The target was a DsrE family protein from Alphaproteobacteria.

Target sequence: MHPAQDLANLPDPSLRYRVAFEITRAANDTGQVNPALDRVARFINLLGAAGVRPDPGDIVVVMHGPATPSILRDAAYETRFHQANPNSGLIAKLQQAGVAIHVCSFALANQRIERDEVAKGVTIDLAAMVTLANLQLKGWALIL

Starting antibody Fv (VH and VL, each numbered sequentially): VH: EVQLVESGGGLVQPGGSLRLSCAASGFSIRYNDMHWVRQAPGKGLEWVAAILVSAGATYYADSVKGRFTISADTSKNTAYLQMNSLRAEDTAVYYCSREGDTVGLDVWGQGTLVTVSS VL: DIQMTQSPSSLSASVGDRVTITCRASQDIYYDAAWYQQKPGKAPKLLIYSADRLQSGVPSRFSGSRSGTDFTLTISSLQPEDFATYYCQQGRTYPDTFGQGTKVEIK

Structure prediction before any mutation:
């Protein structure tokens, strides 16, 4: 790996990193951490290595599609998949780092998930499309 | 049938330590969040700590952070609160409680009294 | 931290009265509130979970509601066994926080 001074497009401490991650894909196995959630953590670690600390709410995750079960409480995940949610620890770490996690209400309805079954601190939005549109119109960058 | 039983309370001098236990029966703590809530004599409820048992993630009230440690042992179906550097203001009945698949603490133990006094 | 401001701190009412207790959250907590009853010398008992859902085994005279950041516990017809202290709690973000309590006394 090259020294950081030889690489282009390093994290820029003069920027305010307002970034939305759209997460739609499930992990290949219900026992695996969702790689897309792991990527959010890696992004934050990259910023941190450059001394960049996003403010609470600057990094937003928007969950919908097949990825939706990743934000279930452990008890609800166990009911459906017979194991604790493998993402629970990562979700807790992301929220402790100030990441706002949102889920689409239509995605919940499609998978028959009740609002009570969603992990603590996750926000249920009307629709992921509206959330992503609103964030981009307000100046959030989008990462797929 | 579902039950939580706290133990380990007692009288201790300021600066001392105690370890509280919360034995669960009728359900597995593995799939639940476990909480400690305390109540000083004649006062209201104060949340103390929680553990997301499957992940081992822990959370603390500012008043106890750095002094108290919550943990769980799923093989014994038991949660613990290690209390160090105890102060007079830690005097309270300590309740263990469960948060499962809903927002709310639906199972509570009977509580164990901790008295911190010279 | 999220503050739960509960009111009133105490009230006196007669059997059969409609009783209303309120909590205001200092910021949006969605539906992540609960209500508890505590009798002297006993552990708290969950009455209402997720703001407006009645816990199993709790009499139907108890109900909860949400309007924005305002949460309400209602007892539609007070019974002698409802003499107790009631607490609200937010469970949206850690640290969880409780209201200061409302003592309900029967006249």
């Amino acid at each position: 790996m090259h020294p950081a001074q030889d690489l282009a497009n390093l994290p820029d401490p003069s920027l305010r990193y307002r970034v939305a991650f759209e997460i739609t894909r499930a992990a290949n196995d219900t026992g695996q951490v969702n790689p897309a959630l792991d990527r959010v953590a890696r992004f934050i670690n990259l910023l941190g290595a450059a001394g960049v600390r996003p403010d609470p709410g600057d990094i937003v995750v928007v969950m919908h599609g097949p990825a939706t079960p990743s934000i279930l409480r452990d008890a609800a995940y166990e009911t459906r998949f017979h194991q604790a949610n493998p993402n629970s620890g990562l979700i807790a770490k992301l929220q402790q780092a100030g990441v706002a996690i949102h889920v689409c209400s239509f995605a919940l309805a499609n998978q028959r998930i009740e609002r009570d079954e969603v992990a603590k601190g996750v926000t249920i939005d009307l629709a992921a499309m509206v959330t992503l549109a609103n964030l981009q119109l307000k100046g959030w960058a989008l990462i797929l | 049938e579902v039950q939580l039983v706290e133990s380990g309370g007692g009288l201790v001098q300021p600066g001392g330590s105690l370890r509280l236990s919360c034995a669960a029966s009728g359900f597995s703590i593995r799939y639940n969040d476990m909480h400690w809530v305390r109540q000083a004599p004649g006062k209201g409820l104060e949340w103390v700590a929680a553990i997301l048992v499957s992940a081992g993630a822990t959370y603390y009230a500012d008043s106890v952070k750095g002094r108290f440690t919550i943990s769980a042992d799923t093989s014994k179906n038991t949660a613990y609160l290690q209390m160090n550097s105890l102060r007079a203001e830690d005097t309270a009945v300590y309740y263990c409680s469960r948060e499962g698949d809903t927002v709310g603490l639906d199972v509570w133990g009977q509580g164990t009294l901790v008295t911190v006094s010279s | 931290d999220i503050q739960m401001t509960q009111s009133p701190s105490s009230l006196s009412a007669s059997v059969g009265d409609r009783v209303t207790i309120t909590c205001r959250a200092s910021q949006d907590i969605y539906y992540d509130a609960a209500w508890y009853q505590q009798k002297p010398g006993k552990a708290p008992k969950l009455l209402i979970y997720s703001a407006d859902r009645l816990q199993s085994g709790v009499p139907s005279r108890f109900s909860g509601s949400r309007s924005g950041t305002d949460f309400t516990l209602t007892i539609s017809s007070l019974q002698p066994e409802d003499f107790a202290t009631y607490y609200c709690q937010q469970g949206r973000t850690y640290p969880d926080t409780f209201g200061q309590g409302t003592k309900v006394e029967i006249k």

All structures and binding outcomes below are predictions from modeled interfaces, not measurements.

## Round 1: VH S54R

VH S54, in CDR-H2, hydrogen-bonded to target D74. Bearing S54R, the binder was predicted to bind far less strongly than the starting design, which remained the reference. The variant could not be placed on the target with confidence. Arginine could in principle pair with aspartate, but may have been too long for this site.

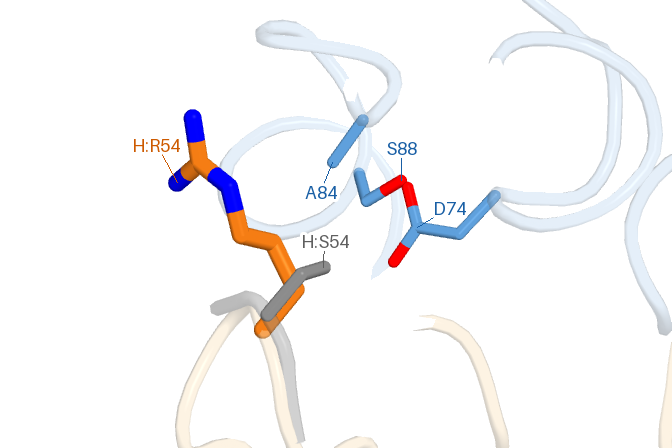
VH S54R beside target D74, A84 and S88, with the old side chain gray, the new one orange and target residues blue. Dashes in these pictures mark polar contacts in a single prediction; the text counts only contacts that most of the models share.

## Round 2: VH A57V

VH A57, also in CDR-H2, only grazed A92 on a target helix. A57V was computed to be strongly stabilizing for binding and became the reference. Valine packed against A92, probably filling space that alanine's methyl group had left open.

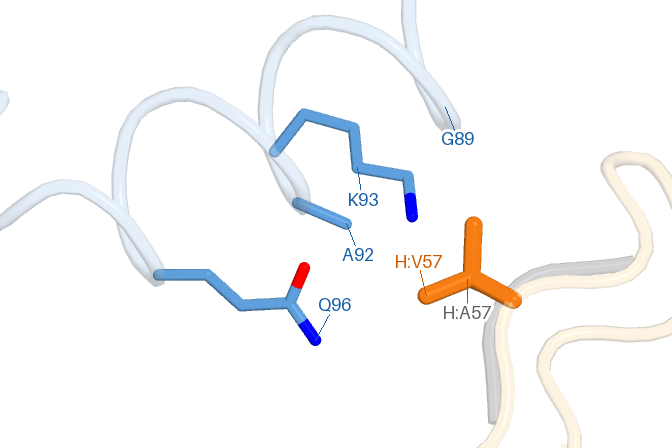
VH A57V with target G89, A92, K93 and Q96.

## Round 3: VH S54R with V57

S54R was tested again on the new reference, where VH S54 still hydrogen-bonded to target D74. Predicted binding worsened sharply, and the mutation was dropped. Arginine lay against target A84 instead of pairing with D74. Despite new contacts elsewhere, VH Y31 lost target E78 and Q83, and VH L52 lost target S88, suggesting that the long side chain displaced its neighbors.

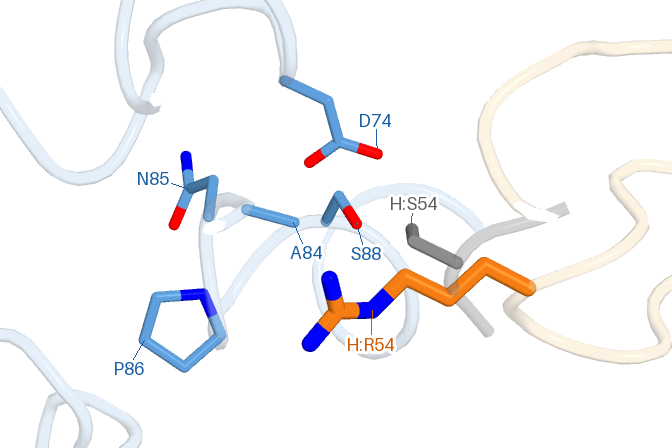
VH S54R with target D74, A84, N85 and S88.

## Round 4: VL D52Q

VL D52, in CDR-L2, formed a salt bridge with target R115. Modeling suggested that D52Q cost the binder much of its affinity, so aspartate was kept. No reliable binding mode emerged. Glutamine is polar but uncharged, so the result pointed to a need for negative charge opposite R115.

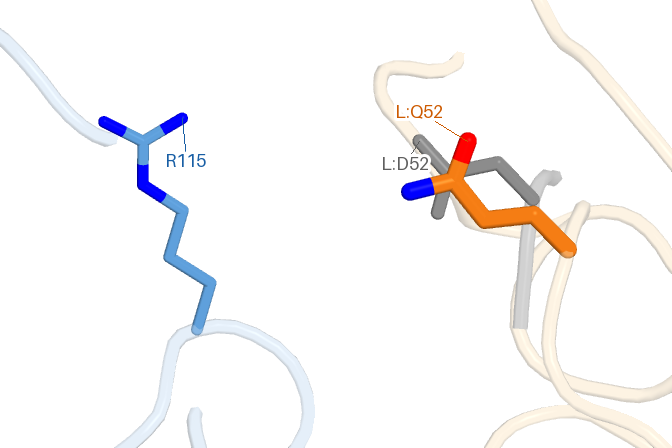
VL D52Q with target R115.

## Round 5: VH V103P

VH V103, in CDR-H3, made only marginal contact with target R73. Changing it to proline improved predicted binding, and V103P joined the reference. P103 packed against target R73 and D116, VL Y49 gained contact with D116, and VL Y30 moved from target I124 to T123. The ring probably fitted more closely and may also have stiffened the loop.

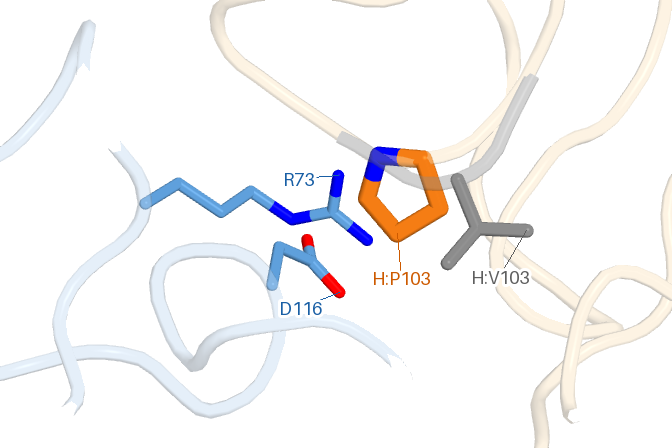
VH V103P with target R73 and D116.

## Round 6: VH E99Y and T102Y

In CDR-H3, VH E99 formed salt bridges with target R73 and K120, while VH T102 rested against target D116. Per the model, E99Y with T102Y moved binding neither up nor down appreciably, and the reference stood. Y99 packed against R73, which gained a hydrogen bond to the VH G100 backbone but lost VH P103 and scarcely met Y102. The new contacts may have offset the lost charge pairing.

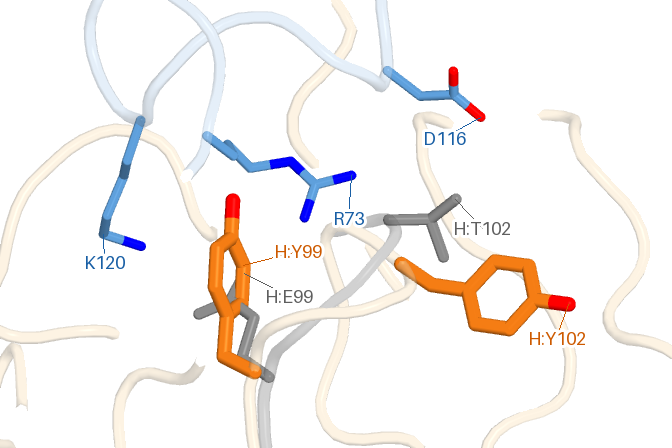
VH E99Y and T102Y with target R73, D116 and K120.

## Round 7: VH S54L and VL S50T

VH S54 hydrogen-bonded to target D74, and VL S50, in CDR-L2, to target D116, with a backbone hydrogen bond to target R115. With S54L and S50T, the binder was expected to bind much more weakly, and neither was retained. L54 packed against D74 and target A84 without the hydrogen bond, VH L52 lost target S88, and T50 kept only the backbone bond. The trouble at position 54 resembled round 3, although the mutations were not separated.

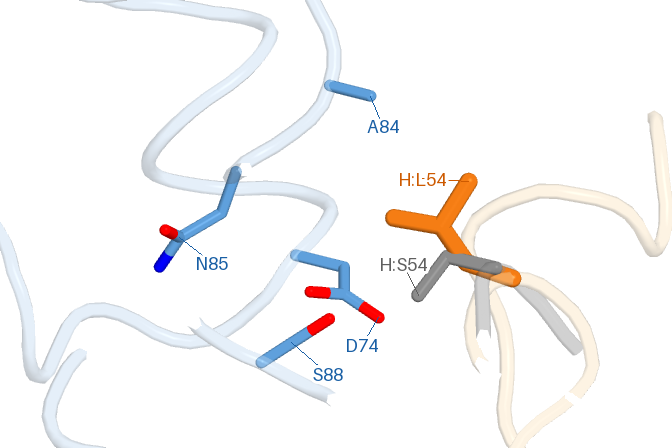
VH S54L with target D74, A84, N85 and S88.

## Round 8: VH L52Y and VL R92H

VH L52, in CDR-H2, packed against target S88. VL R92, in CDR-L3, hydrogen-bonded to target T123 and the backbone of G121 and V122. L52Y with R92H was computed to be strongly destabilizing, leaving the reference unchanged. Y52 added a hydrogen bond to target D74 and contact with G89, but H92 held only G121. VH Y31 also lost target E78, and VL S50 its bond to target D116. Histidine's shorter reach, tyrosine's bulk or both could have been responsible.

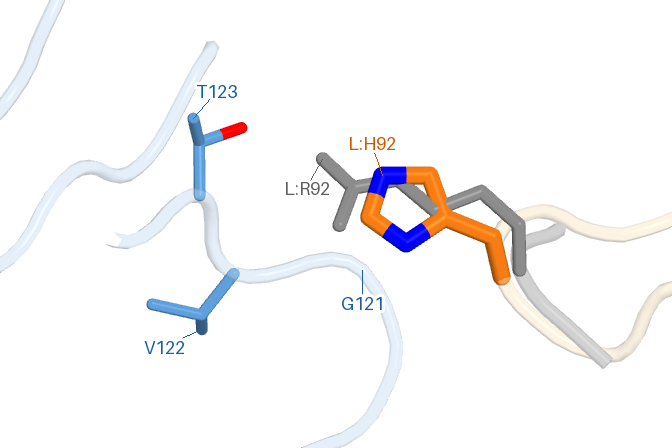
VL R92H with target G121, V122 and T123.

## Round 9: VL R53G and D96R

VL R53, in CDR-L2, formed a salt bridge with target D116 while lying near the like-charged target R115. VL D96, in CDR-L3, paired with target K120. After R53G and D96R, predicted binding was far worse, and both were discarded. The model found no dependable placement. Putting a positive charge opposite K120 was a plausible cause, though D96R was not tested alone.

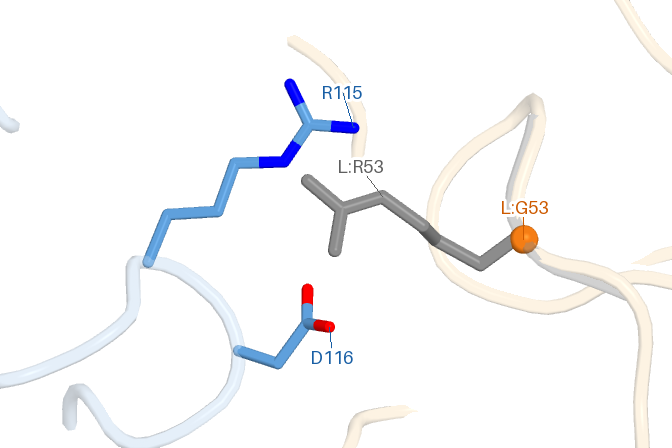
VL R53G, with the variant laid onto the earlier design's pose, beside target R115 and D116.

## Round 10: VH Y31L and D101G

VH Y31, in CDR-H1, packed against target E78, Q83 and A84. VH D101, in CDR-H3, lay at the fringe of target R73, A75 and D116. Modeling suggested that the binder gained affinity upon Y31L and D101G, and both entered the reference.

L31 exchanged Q83 for target D74 and A75, while G101 remained peripheral. VH R30 gained a salt bridge with E78 and VL R53 packed against target R115, although VH E99 lost its bridge to R73 and VL Y49 its contact with D116. Leucine may have fitted the helix better, and glycine may have relieved repulsion near D116, but their contributions were not isolated.

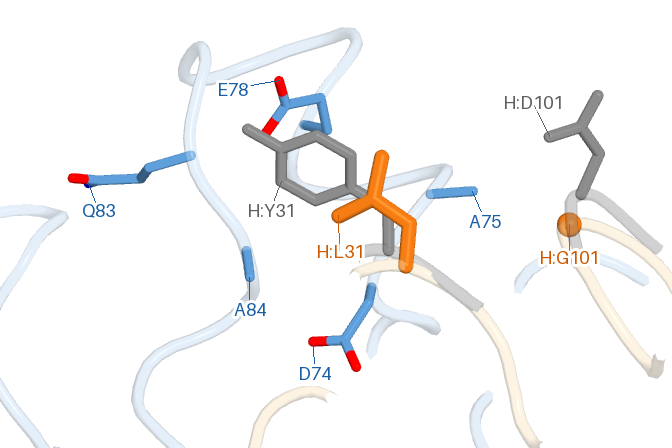
VH Y31L and D101G with target D74, A75, E78, Q83 and A84.

## Round 11: VL S50E and G91E

VL S50 bonded to target R115 and D116, and VL G91, in CDR-L3, made a backbone hydrogen bond to target K120. Changing both to glutamate left predicted binding about the same, and neither was adopted. The backbone bonds survived, and VH E99 regained its bridge to target R73. E50 formed a salt bridge with R115 but traded its hydrogen bond to D116 for a like-charge approach, so attraction and repulsion may have canceled. E91 added no contact.

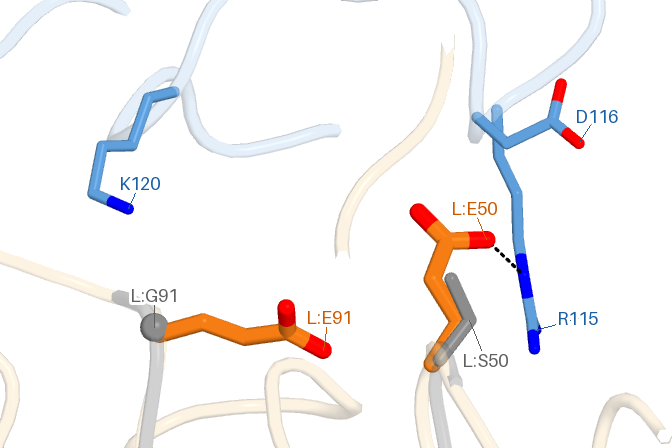
VL S50E and G91E with target R115, D116 and K120.

## Round 12: VH V57I

VH V57 packed against target A92. In the model, binding after V57I stayed roughly level with the reference, and valine was kept. Isoleucine also reached target K93, while VH E99 recovered target R73 and VL Y49 target D116. These contacts brought no evident benefit, perhaps because valine already covered the useful surface.

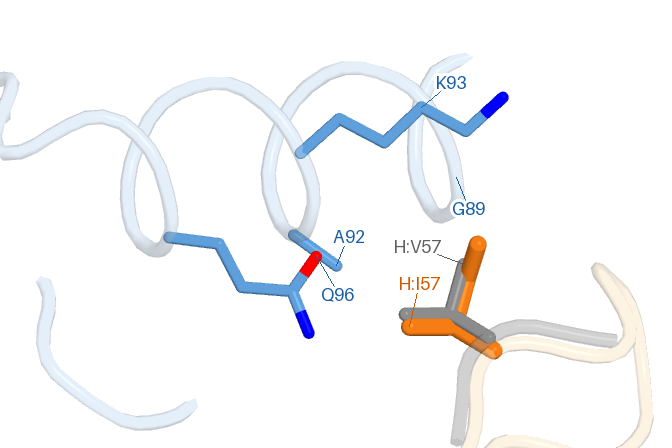
VH V57I with target G89, A92, K93 and Q96.

## Round 13: VH S54W and T102Y

VH S54 hydrogen-bonded to target D74, and VH T102 packed against target D116. Bearing S54W and T102Y, the binder was predicted to bind less strongly, and the pair was set aside. Y102 kept the D116 contact. W54 packed against D74 and target A84 and bonded to the target N85 backbone, but the hydrogen bond to D74 was gone, and VH A55 replaced VH L52 against target S88. Bulk at position 54 was again the likelier cause, though not isolated here.

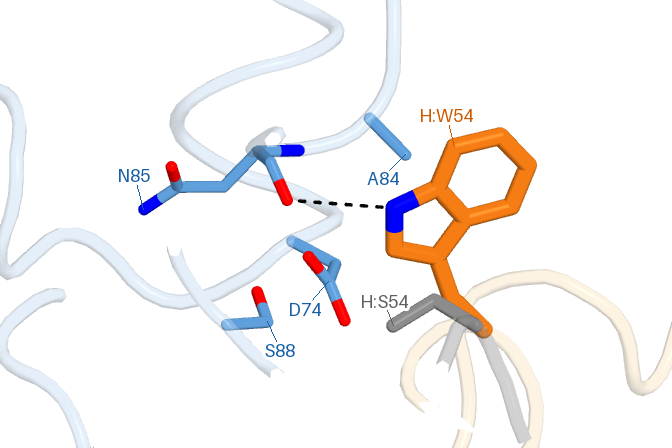
VH S54W with target D74, A84, N85 and S88.

## Round 14: VH R30Y and L52Y

VH R30, in CDR-H1, formed a salt bridge with target E78, and VH L52 packed against target S88. R30Y with L52Y was computed to destabilize binding severely, so the reference held. Y30 gave up the bridge and merely brushed target A84. Y52 hydrogen-bonded to target D74 and S88 and reached A92, but VH L31 lost target A75. The missing charge pair, crowding by Y52 or both may have outweighed the new bonds.

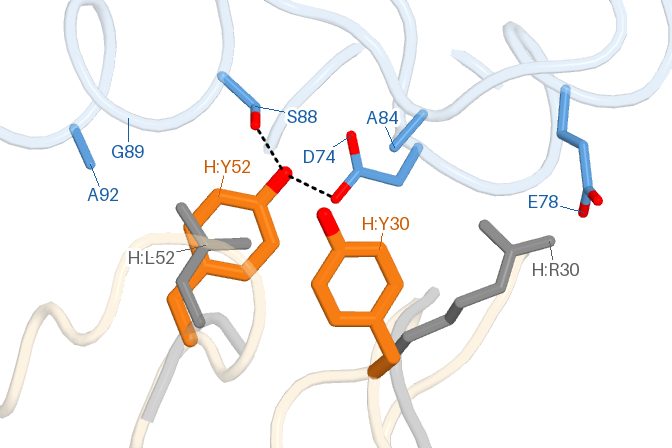
VH R30Y and L52Y with target D74, E78, A84, S88 and A92.

## Round 15: VL R53P

VL R53 paired with target D116 and packed against the like-charged target R115. With R53P, predicted binding held about steady, and the mutation was not carried forward. Proline lost the salt bridge and hardly met R115, so relief of repulsion may have balanced the lost attraction. This tolerance further implicated VL D96R in round 9, although glycine and proline need not behave alike.

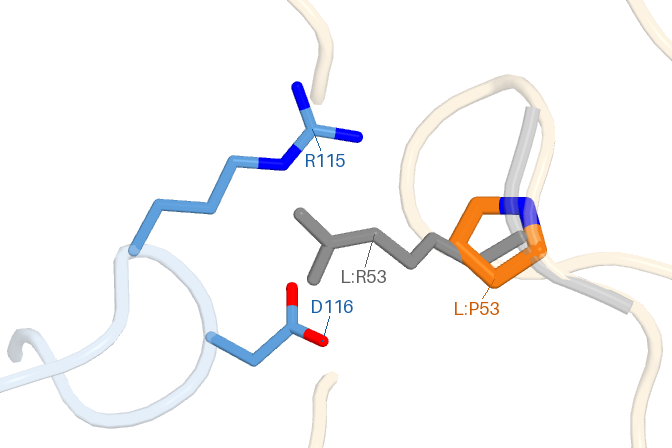
VL R53P with target R115 and D116.

## Final design and target preferences

The best design was the reference from round 10, carrying VH Y31L, A57V, D101G and V103P with VL unchanged. Its interface was modeled with confidence, and its predicted binding was far better than that of the starting design.

Final sequence: VH: EVQLVESGGGLVQPGGSLRLSCAASGFSIRLNDMHWVRQAPGKGLEWVAAILVSAGVTYYADSVKGRFTISADTSKNTAYLQMNSLRAEDTAVYYCSREGGTPGLDVWGQGTLVTVSS VL: DIQMTQSPSSLSASVGDRVTITCRASQDIYYDAAWYQQKPGKAPKLLIYSADRLQSGVPSRFSGSRSGTDFTLTISSLQPEDFATYYCQQGRTYPDTFGQGTKVEIK

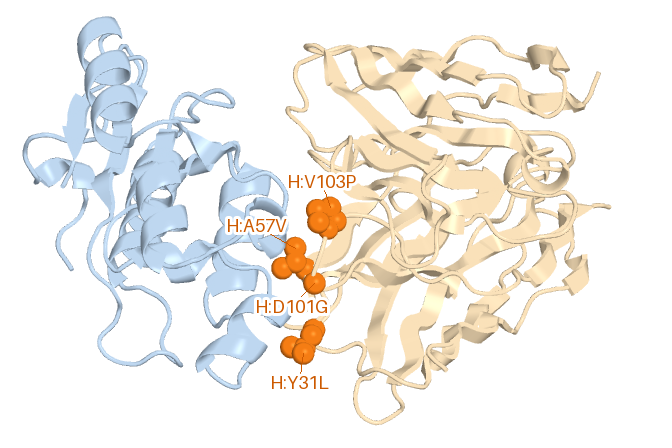
The whole final complex, with the target pale blue, the binder pale orange and side chains that differ from the start as orange spheres.

The predictions favored compact nonpolar side chains in VH: valine or isoleucine at 57 against target A92, and proline at 103 against target R73 and D116. Leucine at 31, against target D74, A75, E78 and A84, was favored together with glycine at 101. They also favored a small hydrogen-bonding serine at VH 54 for target D74, and negative charge at VL 52 for target R115.

Evidence from paired mutations, and therefore less certain, supported keeping VL D96 opposite target K120, VL R92 along target G121 to T123, VH R30 opposite target E78 and VH L52 against target S88. VH 99 and VL 50, 53 and 91 appeared more tolerant, each accepting a substitution with little predicted change.

The predictions argued against large side chains at VH 54, against neutralizing VL D52 and, more tentatively, against tyrosine at VH 52 or charge reversal at VL 96. Added contacts alone did not ensure stronger predicted binding, particularly when established ones were displaced.